Researcher: What is the target, and where does the binder sit?

Modeller: It is peptide-methionine (R)-S-oxide reductase, which repairs oxidized methionine in proteins. The binder, a nanobody, covers a site built from loops, strands and helices. Nothing here has been made or tested; structures and binding outcomes are all computed.

Researcher: I number both chains sequentially, without an antibody scheme.

The target is: MVEKIEKSEEEWKQILSRDEFLVLRKKGTEPAFTGKYYDLKEKGTYLCAACGQELFSSEDKYDSGTGWPSFTKPISEDRVIRKVDNSYFMQRTEVLCSRCGSHLGHVFDDGPKPTGERFCMNSISLDFKKEE

The starting nanobody is: QVQLVESGGGLVQPGGSLRLSCAASGFTVEDYDMAWFRQAPGKEREGVSWLSALFDRATYVDSVKDRFTISRHNANNTVYLQMNMLKPEDTAIYYCAAYDYRLGPPRSYDEYYWGQGTQVTVSS

True or false: with R57D+Y101H+R107F, the binder is predicted to bind less well than the starting design.

Modeller: True. In CDR2, R57 forms a salt bridge with target D19, whereas aspartate puts like charges together, a plausible cost. In CDR3, H101 only grazes target T29, as tyrosine does, and F107 keeps arginine's contact with target F108. The start remains the running best.

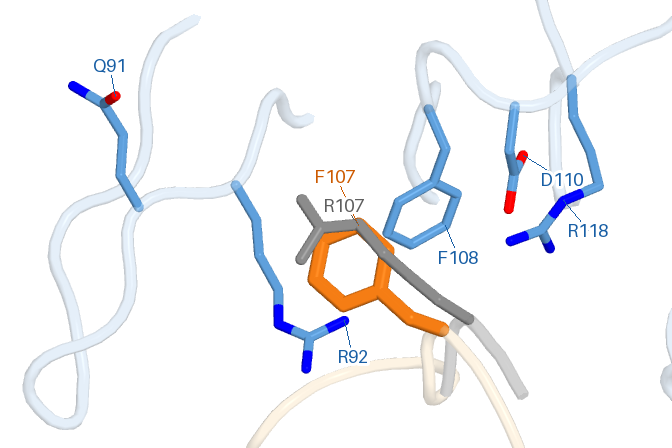
R107F near target R92, F108 and D110, with the old side chain gray, the new one orange and target residues blue. The close-ups each come from a single predicted structure, whose polar contacts are dashed; only those that persist from model to model count as bonds in the text.

Researcher: Is R102S+R107Q likely to harm binding?

Modeller: Yes, likely very harmful. The two CDR3 arginines rest against target Y88 and F108. Shorter, neutral replacements may lose that support, but the variant has no reliable pose to inspect.

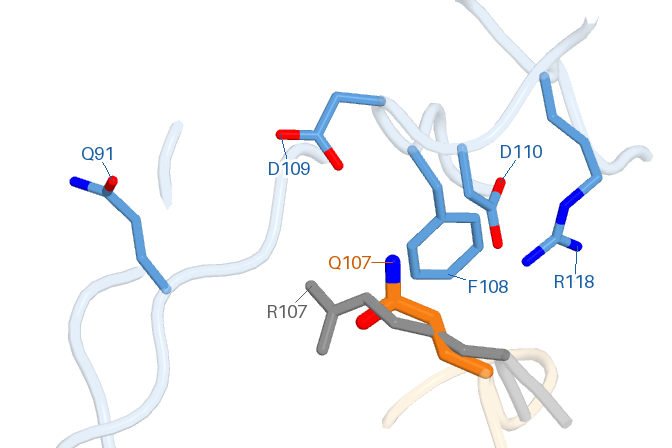
R107Q near target F108, D109 and D110.

Researcher: Does P105M+R107K enhance predicted binding?

Modeller: Yes, and it becomes the running best. In CDR3, methionine keeps proline's contacts with target T29, W68, H106 and C120 and adds G105, M121 and N122. A flexible, nonpolar chain plausibly fills this pocket better. K107 gains a salt bridge with target D109 and a backbone hydrogen bond to R118. Either mutation could be responsible.

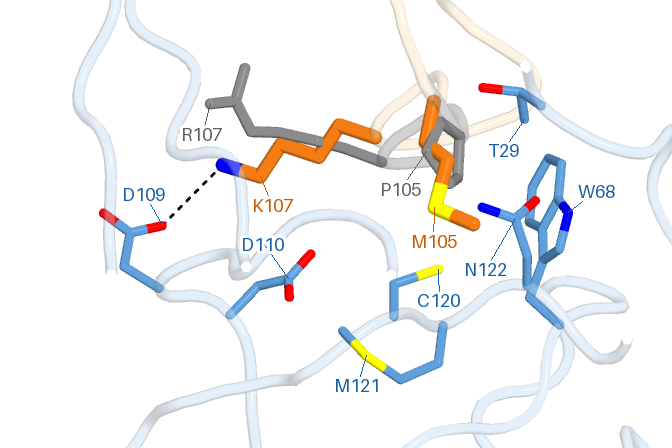
P105M+R107K near target W68, D109, C120 and M121.

Researcher: Is K107E+Y109R predicted to bind more strongly?

Modeller: No, it appears comparable, so the running best stays. E107 trades the salt bridge for like charges near target D109 and D110, but still touches F108. CDR3's R109 loses most of tyrosine's contact with target F33. Either the salt bridge matters little or the mutations offset each other.

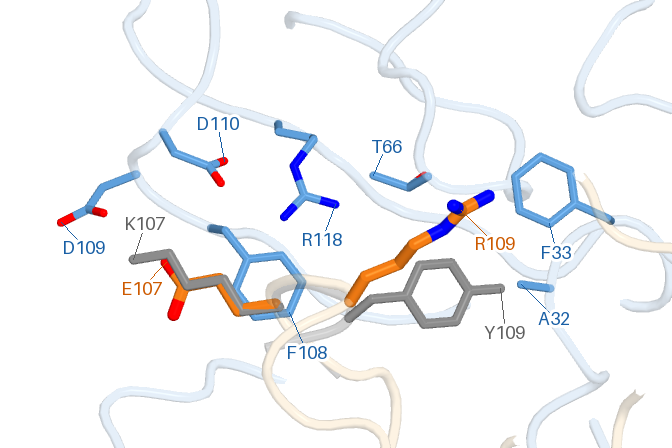
K107E+Y109R near target F33, F108, D109 and D110.

Researcher: What happens to binding with F55I+Y112R?

Modeller: It probably deteriorates sharply. CDR2's F55 lies against target D19, L22, V23, E30, P31 and I124. Isoleucine loses that packing and makes only a backbone hydrogen bond to target R18. CDR3 position 112 just brushes target W68 either way, so the missing ring at 55 is the likelier cause.

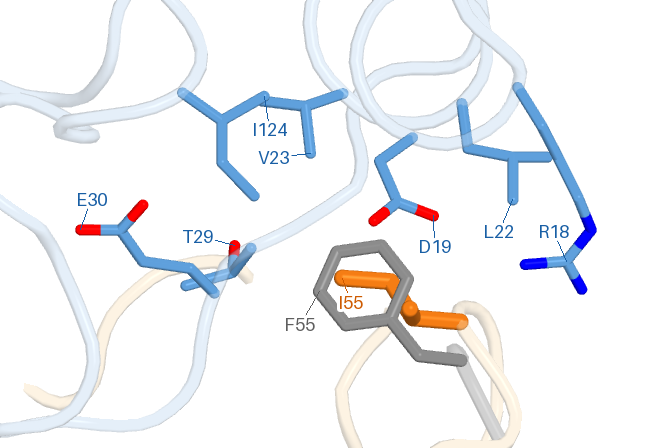
F55I near target R18, L22, V23 and I124.

Researcher: True or false: S52R+K107R is predicted to bind less well than the running best.

Modeller: True, far less well. In CDR2, R52 keeps serine's contact with target P31 and hydrogen-bonds to the T29 backbone. But the pose shifts, and binder W50, L54 and F55 each lose a contact. R107 retains the bridge to target D109, so I suspect crowding at 52.

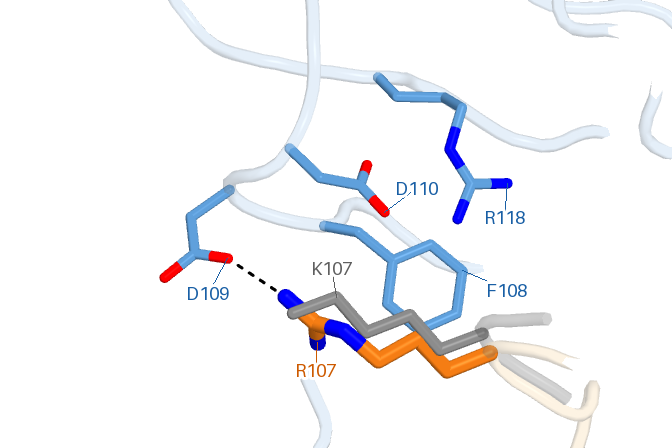
K107R near target F108, D109 and R118.

Researcher: Is F55R+M105L likely to be harmful?

Modeller: Yes, likely severely, and no dependable pose emerges. Arginine brings charge to the partly nonpolar patch around target L22 and V23, while branched leucine may fit methionine's pocket poorly. The effects cannot be separated.

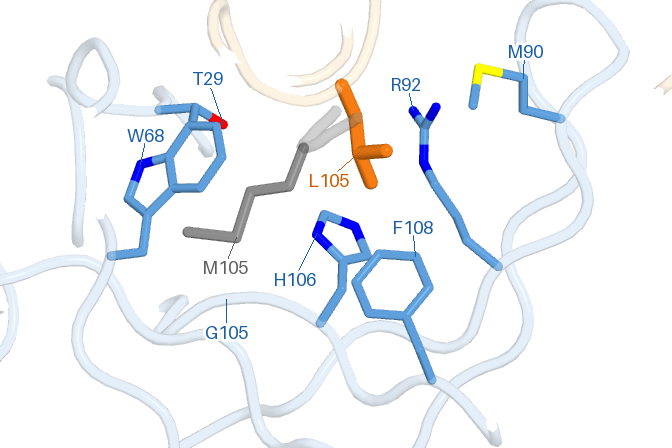
M105L near target T29, W68 and H106.

Researcher: Does F55Y+R57K+M105W enhance binding?

Modeller: No, predicted binding falls steeply, again without a trustworthy pose. Lysine keeps the charge that pairs with target D19, but tyrosine adds a hydroxyl to a well-packed ring, and tryptophan may overfill the pocket beside target W68.

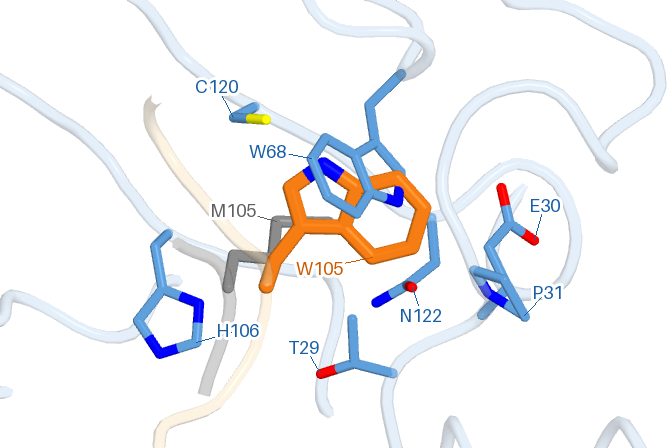
M105W laid onto the earlier design's pose, near target W68, H106 and C120.

Researcher: Is L103Y+K107W predicted to bind more strongly?

Modeller: No, it appears weaker. CDR3's Y103 preserves leucine's contact with target Y88 and its backbone hydrogen bond to R92. W107 still meets target F108 but cannot form the salt bridge with D109. A bulky ring may suit that acidic edge poorly.

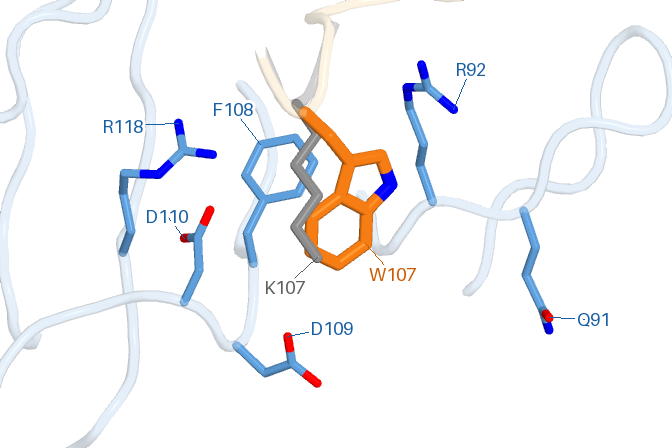
K107W near target F108, D109 and D110.

Researcher: What happens with F55L+Y112I?

Modeller: Binding probably deteriorates. Leucine holds on to target D19 and L22 and gains a backbone hydrogen bond to R18, but loses V23, E30, P31 and I124. I112 loses the faint contact with target W68. Being nonpolar seems insufficient at 55 without phenylalanine's breadth.

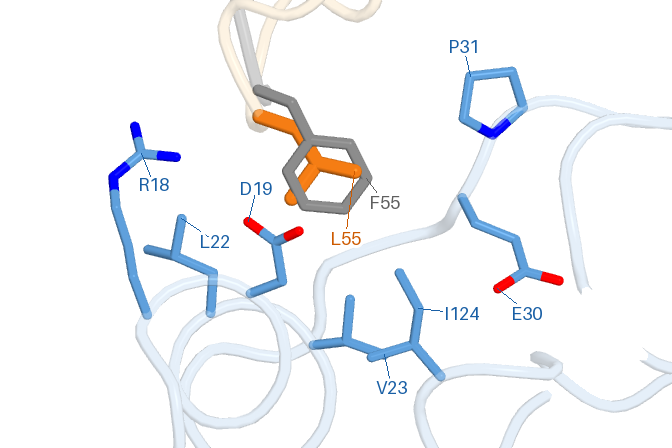
F55L near target D19, L22, V23 and P31.

Researcher: True or false: L54M+Y109W is predicted to bind less well than the running best.

Modeller: False; it should bind about as well, and is not carried forward. CDR2's M54 meets target L22 and G28 just as leucine does. W109 adds target A32 to the F33 contact, without evident benefit.

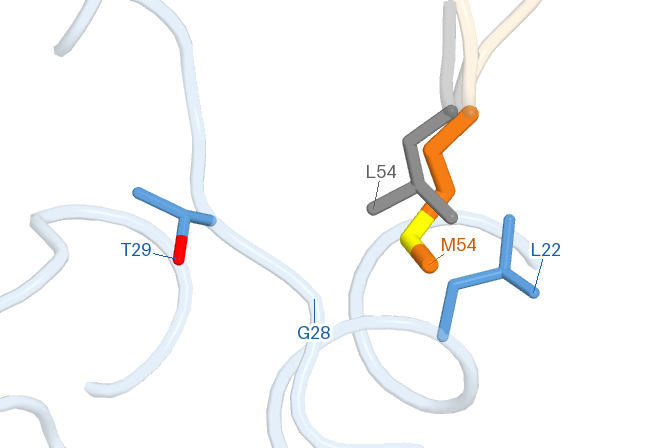
L54M near target L22, G28 and T29.

Researcher: Is T59S+Y109R likely to be harmful?

Modeller: No, likely beneficial, and it becomes the running best. Yet CDR2's S59, a methyl smaller than threonine, has less contact with target T34, and R109 has less with target F33. The contacts do not explain the gain.

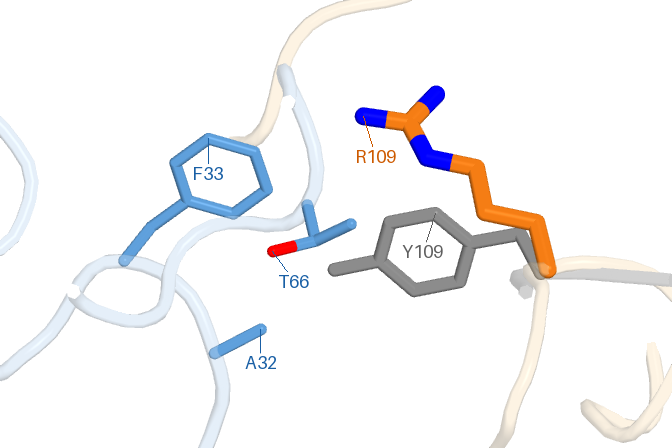
Y109R near target A32, F33 and T66.

Researcher: Does R102A+S108N enhance binding?

Modeller: No, predicted binding is essentially unaltered, so neither is kept. These CDR3 positions make no lasting target contact before or after, which may explain the tolerance, although binder W50 loses its hydrogen bond to the target A32 backbone.

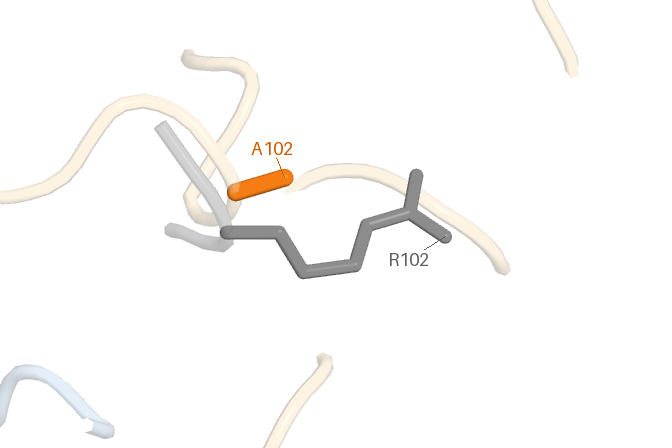
R102A, with no target residue close enough to draw.

Researcher: Is L103P+P106E predicted to bind more strongly?

Modeller: No, it appears much weaker. Proline has no amide hydrogen to donate, and position 103 loses its backbone hydrogen bond to target R92 and its packing against M90. E106 gives up proline's contact with target W68. The pose shifts and binder M105 also loses its bond to R92, suggesting that this stretch of CDR3 depends on its shape.

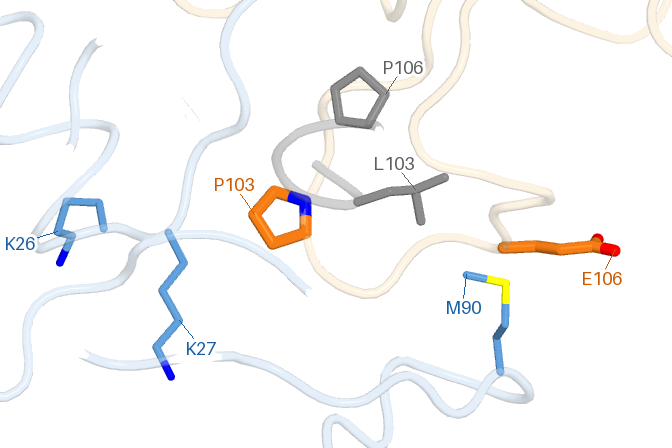
L103P+P106E near target K26, K27 and M90, with the old binder laid onto the new pose.

Researcher: What happens with K107W+R109V?

Modeller: Binding probably deteriorates. Tryptophan again keeps contact with target F108 but forfeits the bridge to D109. V109 only skims target A32, F33 and T66, apparently too little to compensate.

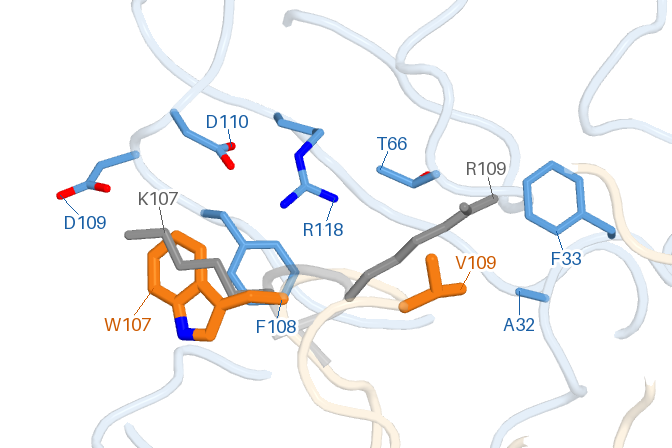
K107W+R109V near target F33, T66, F108 and D109.

Researcher: True or false: R57N+S108N+D110P is predicted to bind less well than the running best.

Modeller: False; it should bind better, and becomes the running best. CDR3's P110 settles against target T66 and W68, where aspartate has no stable contact. N108 now makes backbone hydrogen bonds to target D110 and R118, which it lacks in the R102A+S108N round, so proline may be organizing the loop. N57 gives up the salt bridge with target D19, evidently an affordable loss here.

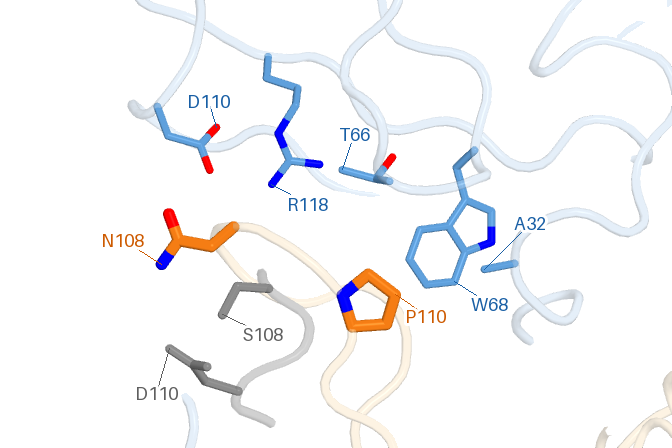
S108N+D110P near target T66, W68, D110 and R118.

Researcher: Is Y101F+P110T likely to be harmful?

Modeller: Yes, likely harmful. In the running best, Y101 hydrogen-bonds to the target T29 backbone; phenylalanine lacks the hydroxyl and loses that bond. T110 loses proline's packing against target T66 and W68. Both losses may contribute.

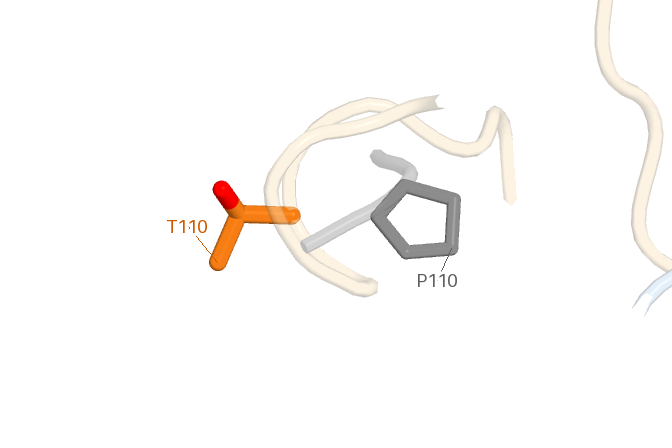
P110T with the old binder laid onto the new pose and no target residue close enough to draw.

Researcher: Which design is best overall?

Modeller: The one carrying R57N+T59S+P105M+R107K+S108N+Y109R+D110P. It is predicted to bind far better than the start, with a confidently modelled interface.

Its sequence is: QVQLVESGGGLVQPGGSLRLSCAASGFTVEDYDMAWFRQAPGKEREGVSWLSALFDNASYVDSVKDRFTISRHNANNTVYLQMNMLKPEDTAIYYCAAYDYRLGMPKNRPEYYWGQGTQVTVSS

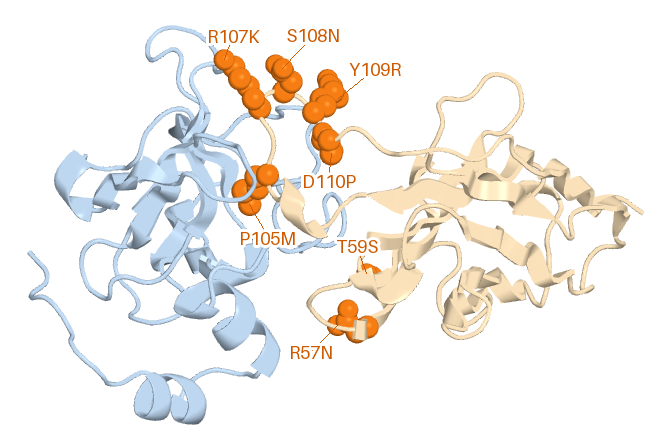
The whole final complex, with the target pale blue, the binder pale orange and side chains that differ from the start as orange spheres.

Researcher: What does this target want from a binder?

Modeller: Every round combines mutations, so individual preferences are inferences. In CDR2, the predictions favor phenylalanine at 55 across target V23 and P31, a small residue at 52, and leucine or methionine at 54. In CDR3, they favor flexible methionine at 105 in the pocket by target W68 and C120, prolines at 106 and 110 against W68, and tyrosine at 101 to reach the T29 backbone. Lysine suits 107, beside target F108 and D109, though its charge may be dispensable.

They argue against replacing F55, adding bulk at 52, putting aromatic rings at 107, or disturbing the backbone hydrogen bonds from 103 and 105 to target R92. Close packing and loop shape appear to matter more than any single salt bridge.